A tyrosine on a β-strand, close to the hydrophobic side chains of a neighbouring helix, marked the site on a bacterial protein-glutamate O-methyltransferase against which a nanobody was designed. All structures and outcomes described here were predicted by computation, and none was measured in the laboratory.

Target sequence: MFTKLYYDILTDLIYKNTGIVFDEKKKYFVENRVKEHMEELGISSLKEYIYRLKVDKNVLKDFISKITVNETYFYREYYHLKALARLVQTENFGYPVKVLSIPCSTGEEPYSIAIVLNEVLENPLKFEVVGVDIDRNALERAKEGIYGKRSVSKLPSEYLEKYFDETPDGRWRVKEILRRRVRFYEGNILDRLFMKGLGTFHYVFCKNLLIYFDDRARMQAINNLYDIMADGGYLFLGHAESVSRSSSLFEPVKIEGTILYRKAVEEEEDEW

Starting nanobody: EVQLVESGGGLVQAGGSLRLSCVASGINIDDNAMAWYRQPPGNERDWVATIIFNFPLYADSVKGRFTVSRDNAKNTLYLQMNSLEPEDTATYYCWDFQFRIWGQGTLVTVSS

Computed backbone of the complex, before any changes:
Amino acid sequence: MFTKLYYDILTDLIYKNTGIVFDEKKKYFVENRVKEHMEELGISSLKEYIYRLKVDKNVLKDFISKITVNETYFYREYYHLKALARLVQTENFGYPVKVLSIPCSTGEEPYSIAIVLNEVLENPLKFEVVGVDIDRNALERAKEGIYGKRSVSKLPSEYLEKYFDETPDGRWRVKEILRRRVRFYEGNILDRLFMKGLGTFHYVFCKNLLIYFDDRARMQAINNLYDIMADGGYLFLGHAESVSRSSSLFEPVKIEGTILYRKAVEEEEDEW
Amino acid sequence: EVQLVESGGGLVQAGGSLRLSCVASGINIDDNAMAWYRQPPGNERDWVATIIFNFPLYADSVKGRFTVSRDNAKNTLYLQMNSLEPEDTATYYCWDFQFRIWGQGTLVTVSS
Repeated sequence: MFTKLYYDILTDLIYKNTGIVFDEKKKYFVENRVKEHMEELGISSLKEYIYRLKVDKNVLKDFISKITVNETYFYREYYHLKALARLVQTENFGYPVKVLSIPCSTGEEPYSIAIVLNEVLENPLKFEVVGVDIDRNALERAKEGIYGKRSVSKLPSEYLEKYFDETPDGRWRVKEILRRRVRFYEGNILDRLFMKGLGTFHYVFCKNLLIYFDDRARMQAINNLYDIMADGGYLFLGHAESVSRSSSLFEPVKIEGTILYRKAVEEEEDEW
Repeated sequence: EVQLVESGGGLVQAGGSLRLSCVASGINIDDNAMAWYRQPPGNERDWVATIIFNFPLYADSVKGRFTVSRDNAKNTLYLQMNSLEPEDTATYYCWDFQFRIWGQGTLVTVSS
């Protein structure tokens, strides 16, 4: 159990590094993650731990990883993948089809997208998938592309056989055909310069992130996403997320029974 | 040690051309995503061009005038800048997305 002083110091460090807001209702979650990390480091004093966070960038990044990591799995929210498959067949953005997954966590979403695109597009050179996350440790796992049974349990068995190799210890490694089409980069959605450098995307998956931002950070994130999307491109948000307050930037569109957000474009006025 | 070193900057008249080089050491750039950024005097650093999946991407302000490319044998990223305008005056920086490192920059001055 943390004192109010220590909790405020920790949540301030989280906010300064991520933009994510933690209130008193999440104190137990933060306490548990800090206790786990202290045990891993062999540190018994919270005062010593906080000192280490301030002076050692690797300890700080591991702390951020512990706070931001969430479980995910292949083919999570399958209705979005169905919508992507339909859109890729009906939209004329040209090739390669470019997709961003942010946050990408341990990589299940980017690889799920790659499976869908490889199945729908007859040539794997016709698509590119970029995964971005602030969590360095999750990205290391995503680049390795090795997953346990729980993570792949929702995949159709035919895709598990087609796109994965079973490892000796009973896990599953994504095959090179997909790994070559997916790239993973450490970055913060709030870092405008970083985001612009990724280029332009036709489809953006930004799920289970915006809900953790305050209004200012959320608007900055939304603006950064808008700026990197192609005209008429599509934004995929998590179940409880919406950009309806940004209606001048995005138009809601119903595809495959779900709401997506299409980048609004300015229409030129007709001249007489 | 991983290092990026830019070169090729200098003074040039408007309408002229320059070719910038970014030599990488301690890493192999073959499939890395890499970018050029620039910082005009008294302004924020801004994006210019990226090569990712071996495809070039460009900021609108430089499309058609600048070309990003790389030579894997020389482990070097290039920026060919044509039809230069005074607004292109800036320090140009090389960036590697994998290693998250900057070069020291090279100054380009375009006079009218």

Residues were numbered sequentially along each chain, without an antibody numbering scheme. Every replacement was made in the nanobody, and each variant was compared with the reference, the best design up to that point.

## Variant 1: F53L/F55D

Two CDR2 phenylalanines were replaced together. Phe53 had rested on the target's Glu128, Arg181, Val182 and Arg183, and Phe55 on its Pro96 and Glu128. Predicted binding was weaker. The complex could not be modelled reliably, and this variant alone could not apportion the loss.

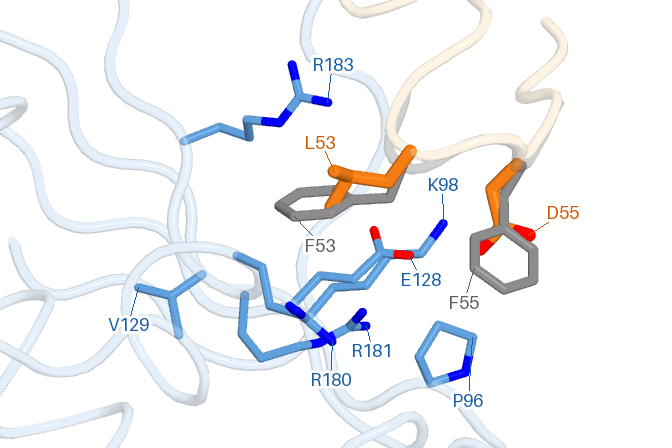
F53L/F55D, with old side chains in gray, new ones in orange, and target residues including Pro96, Glu128 and Arg183 in blue. In every panel, a dashed line is a polar contact in that particular model; some don't hold up in repeat predictions, and the text doesn't count them.

## Variant 2: F97W

F97W enlarged the CDR3 ring that sat among the target's Tyr185, Phe194, Gly197 and Leu198. Predicted affinity fell sharply. No dependable binding geometry emerged, but the indole may have been too large for this hydrophobic pocket.

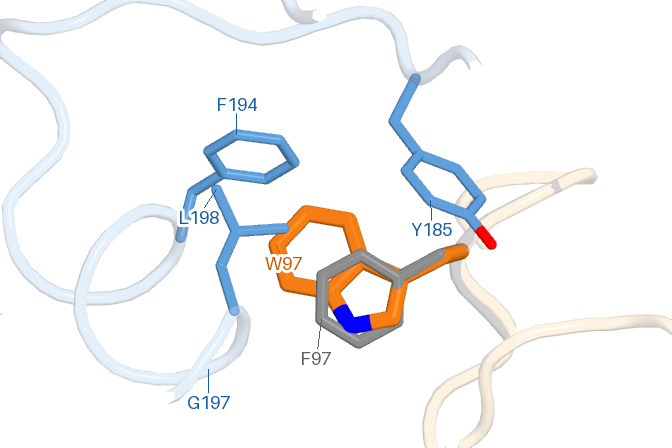
F97W superimposed on the reference pose, with target Tyr185, Phe194, Gly197 and Leu198.

## Variant 3: F53L

Here F53L was made alone, removing the ring that lay against target Glu128 and Arg181 to Arg183. The variant scored below the reference. Its placement was uncertain, though a flat ring plausibly covered these long side chains better than a branched leucine could.

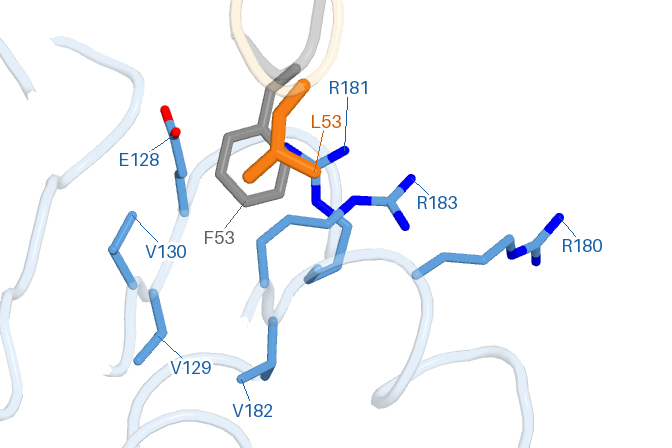
F53L beside target Glu128, Arg181, Val182 and Arg183.

## Variant 4: F53L/N54S

The same replacement, facing target Glu128 and Arg181 to Arg183, was paired with one at CDR2 Asn54, which had no persistent contact. The pair was expected to hurt binding. Leu53 reached Glu128 and Arg183 but neither Arg181 nor Val182, and Ser54 found no steady partner, so the lost packing apparently went uncompensated.

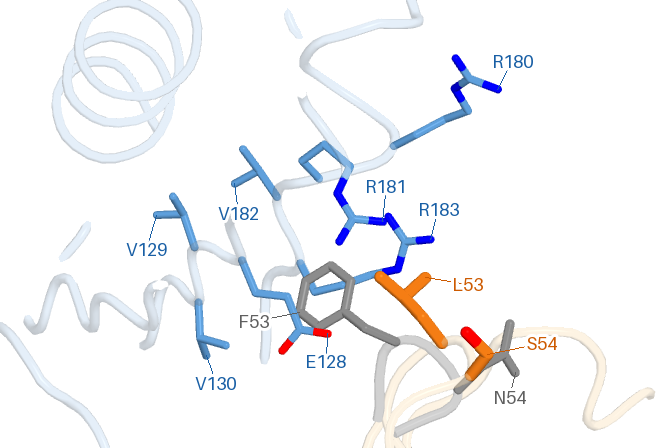
F53L/N54S with target Glu128 to Val130 and Arg180 to Arg183.

## Variant 5: A33G/F53L

In CDR1, A33G removed a methyl group that had touched target Tyr185, while F53L again took the ring from target Glu128 and Arg181 to Arg183. This variant was predicted to bind better and became the reference.

The Gly33 backbone formed a hydrogen bond to Tyr185, and Leu53 kept the old ring's partners except Val182. The nanobody's Tyr37, Ile52 and Leu57 gained contacts with target Gly197, Glu128 and Lys98 respectively, while Phe55 left Glu128. Because F53L alone had been unfavourable, the gain probably came from glycine letting the backbone approach the tyrosine.

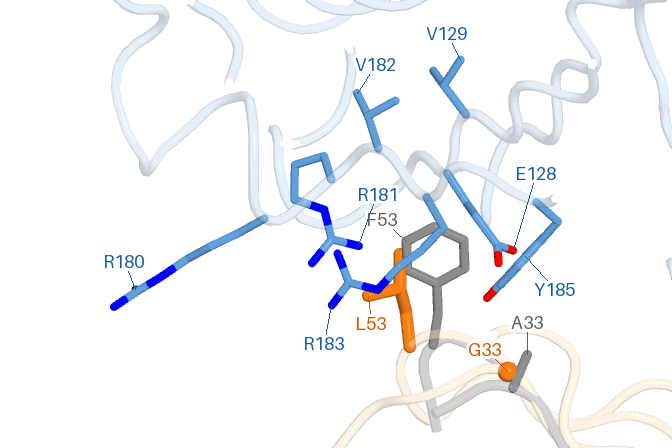
A33G/F53L with target Tyr185, Glu128, Arg181 and Arg183.

## Variant 6: D31W/F97A

Tryptophan replaced CDR1 Asp31, which only grazed target Arg183, and alanine replaced Phe97 in the target pocket by Tyr185 and Phe194. Predicted binding was far weaker, with no reliable model of the complex. An emptied pocket was a likely cause, although the tryptophan could also have contributed.

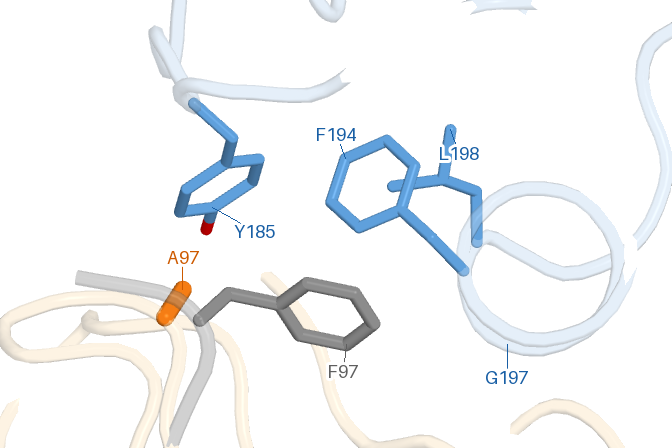
F97A superimposed on the reference pose, with target Tyr185, Phe194, Gly197 and Leu198.

## Variant 7: R100K

R100K altered a CDR3 arginine that lay against target Glu186, forming a salt bridge with it and a hydrogen bond to its backbone, close to the like charge of target Lys61. Predicted affinity was essentially unchanged, and arginine was retained. Lys100 kept only the packing on Glu186. Either the polar bonds added little, or relief from Lys61 offset their loss.

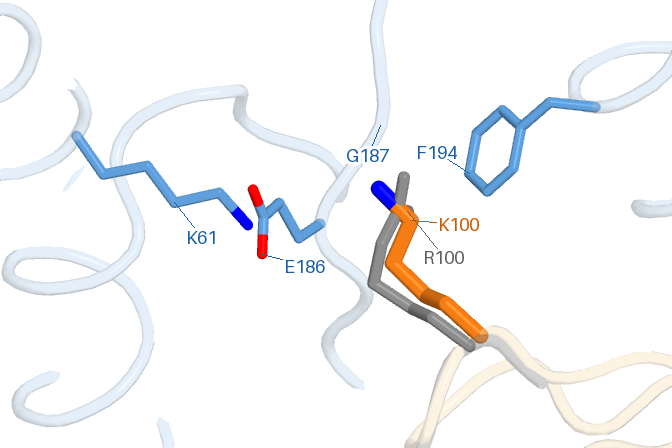
R100K near target Lys61 and Glu186.

## Variant 8: F55D

F55D placed a carboxylate where Phe55, in the current reference, touched only target Pro96. Predicted affinity rose, and the replacement was carried forward.

Asp55 still met Pro96 but lay near the negative charge of target Glu128, so its own contacts did not explain the gain. The nanobody's Ile52 exchanged Glu128 for target Tyr185 and Leu198, which suggested that CDR2 had settled with this side chain in more hydrophobic surroundings.

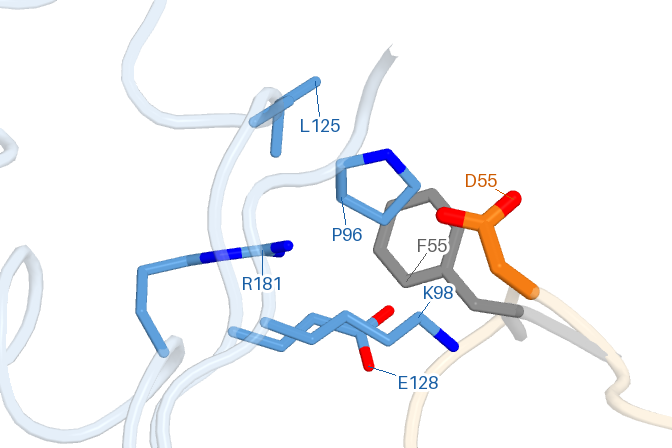
F55D beside target Pro96, Lys98 and Glu128.

## Variant 9: L53G

L53G deleted the side chain lying across the target's Glu128, Arg181 and Arg183. The variant was predicted to bind worse. Gly53 merely brushed Arg183, while Ile52 lost target Val130 and Tyr185, and Tyr37 lost target Gly197. Bulk at position 53 seemed to cover the aliphatic stems of the charged residues and to support packing elsewhere.

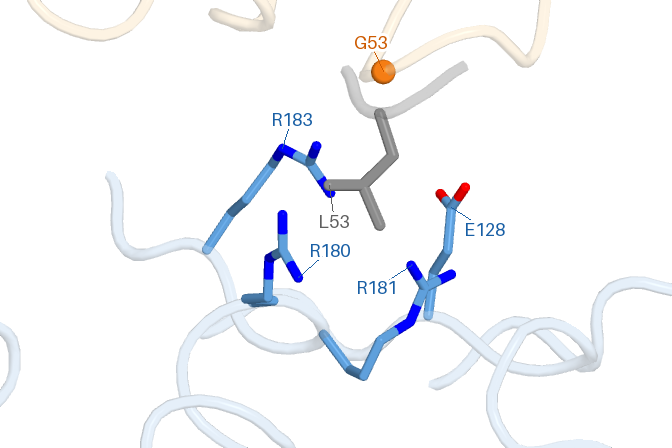
L53G facing target Glu128, Arg181 and Arg183.

## Variant 10: I52F

An aromatic ring replaced CDR2 Ile52, which nestled against the target's Val130, Arg183, Tyr185 and Leu198. The variant scored far below the reference. Phe52 touched only Tyr185, Leu57 parted from target Lys98 and Gly199, and Tyr37 from Gly197. The rigid ring probably fitted poorly and displaced its neighbours despite being hydrophobic.

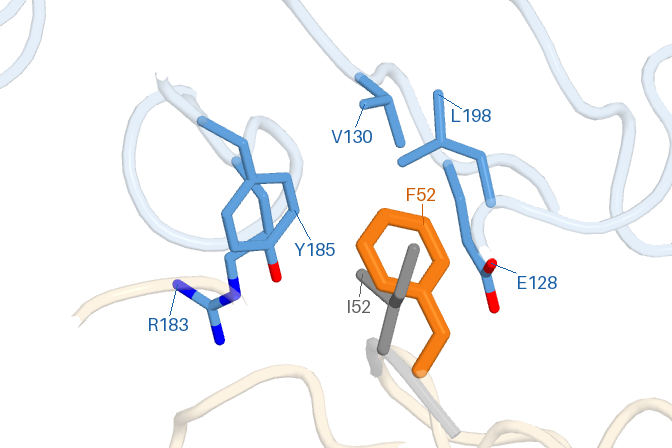
I52F among target Val130, Arg183, Tyr185 and Leu198.

## Variant 11: I52S

I52S put a small polar group on the same patch, around target Val130 and Leu198. Predicted affinity fell. Ser52 made a hydrogen bond to target Glu128, but the isoleucine's packing vanished, as did that of Asp55 on target Pro96 and Tyr37 on Gly197. The new bond apparently could not repay the loss of buried nonpolar surface.

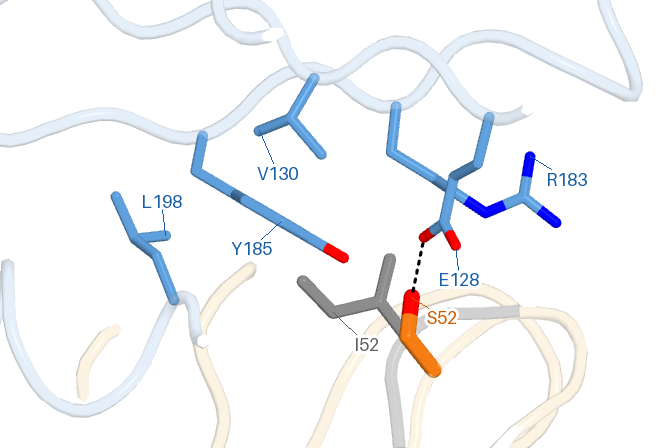
I52S with target Glu128, Val130, Tyr185 and Leu198.

## Variant 12: F97M

A flexible methionine took the place of Phe97 between target Tyr185, Phe194, Gly197 and Leu198. This was expected to hurt binding severely, and the nanobody could not be placed with confidence. Taken with F97W, the result suggested that the pocket required the size and flat shape of a phenyl ring.

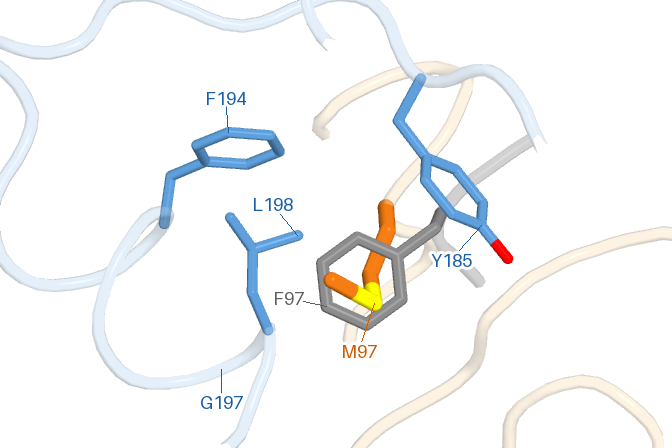
F97M with target Tyr185, Phe194, Gly197 and Leu198.

## Variant 13: T50H/F97L

Histidine replaced CDR2 Thr50, which touched target Gly197 and hydrogen-bonded to its backbone, and leucine replaced Phe97 in the adjoining pocket. Predicted affinity fell steeply, and no trustworthy structure resulted. Loss of the ring fitted the earlier results at position 97, but crowding by histidine could not be excluded.

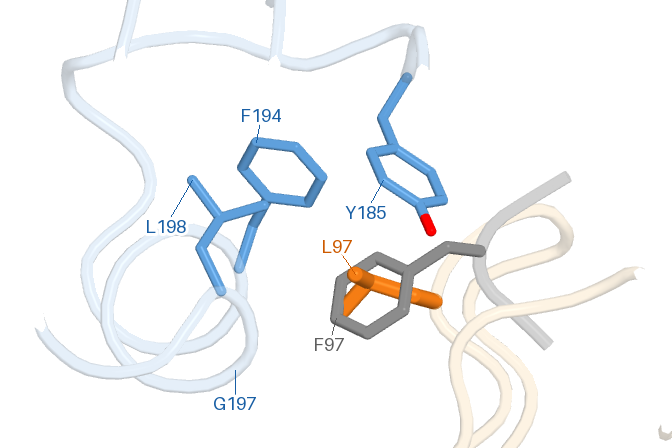
F97L with target Tyr185, Phe194, Gly197 and Leu198.

## Variant 14: L57S

L57S exchanged a CDR2 leucine, which leaned on target Lys98 and Gly199, for a short hydroxyl-bearing side chain. Predicted binding was much stronger, and this variant became the reference.

Ser57 hydrogen-bonded to Lys98, and the nanobody's Asp55 gained a salt bridge with the same lysine. Removing the leucine probably let the charged amine reach both polar partners. This seemed to outweigh the packing lost between Ile52 and target Arg183 and Tyr185, and between Tyr37 and target Gly197.

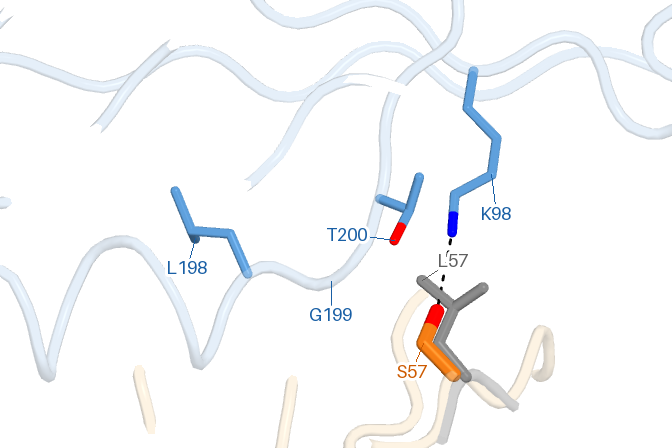
L57S beside target Lys98 and Gly199.

## Variant 15: G33W

G33W introduced the largest side chain where the Gly33 backbone hydrogen-bonded to target Tyr185. The variant was predicted to bind far worse. Although its orientation remained unresolved, a clash was plausible, given that even alanine had appeared less suitable than glycine.

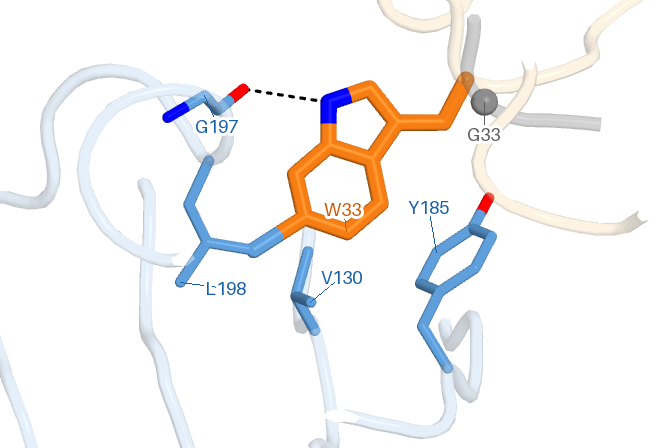
G33W with target Val130, Tyr185 and Leu198.

## Variant 16: T50S/D55H

T50S trimmed the threonine that touched and hydrogen-bonded to target Gly197. D55H replaced the aspartate that lay against target Pro96 and Glu128 and paired with Lys98. The variant scored about level with the reference, which was kept.

Ser50 preserved the hydrogen bond without the packing. His55 gave up the salt bridge but turned a repulsion with Glu128 into a hydrogen bond, and Ile52 shifted from target Val130 to Tyr185 and Leu198. These gains and losses may have cancelled.

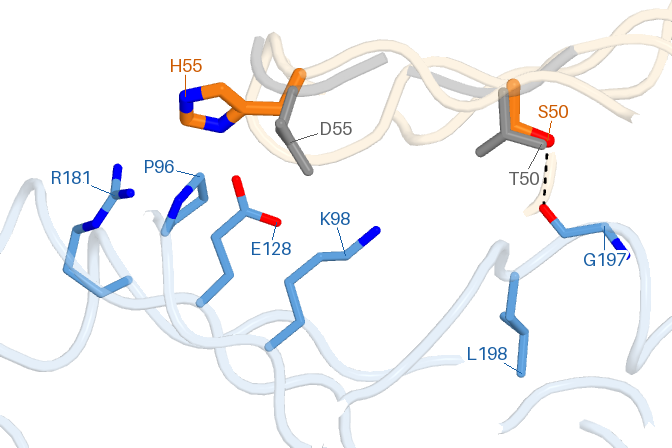
T50S/D55H with target Pro96, Lys98, Glu128 and Gly197.

## The resulting design

The best design overall was variant 14, which carried A33G/F53L/F55D/L57S and was predicted to bind far better than the starting nanobody.

Final sequence: EVQLVESGGGLVQAGGSLRLSCVASGINIDDNGMAWYRQPPGNERDWVATIILNDPSYADSVKGRFTVSRDNAKNTLYLQMNSLEPEDTATYYCWDFQFRIWGQGTLVTVSS

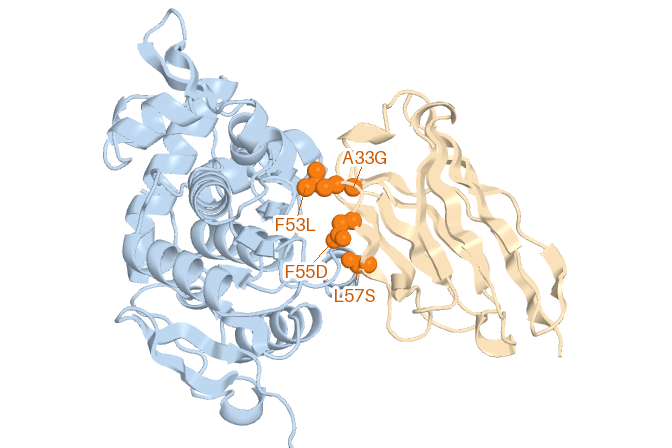
The final complex, with the target in pale blue, the nanobody in pale orange and the side chains that differ from the start as orange spheres.

## What the target favoured

The predictions favoured a closely fitted centre around target Tyr185: phenylalanine at nanobody position 97, glycine at 33 for a close backbone approach, and a medium-sized aliphatic residue such as isoleucine at 52, beside target Val130. Position 53 called for hydrophobic bulk over target Glu128, Arg181 and Arg183. Leucine served there alongside Gly33, but was never shown to surpass phenylalanine.

Near target Lys98, the models preferred small polar partners, namely Ser57 together with Asp55. They tolerated lysine at 100, and histidine at 55 when paired with serine at 50, which kept a hydroxyl bonded to target Gly197. The framework's Tyr37, Arg45, Asp46 and Trp47 held the target helix around Leu193 and Lys196, but were never varied.

The predictions argued most strongly against replacing Phe97 or placing large aromatic residues at 33 or 52, and also against stripping the nonpolar side chains from 52 and 53.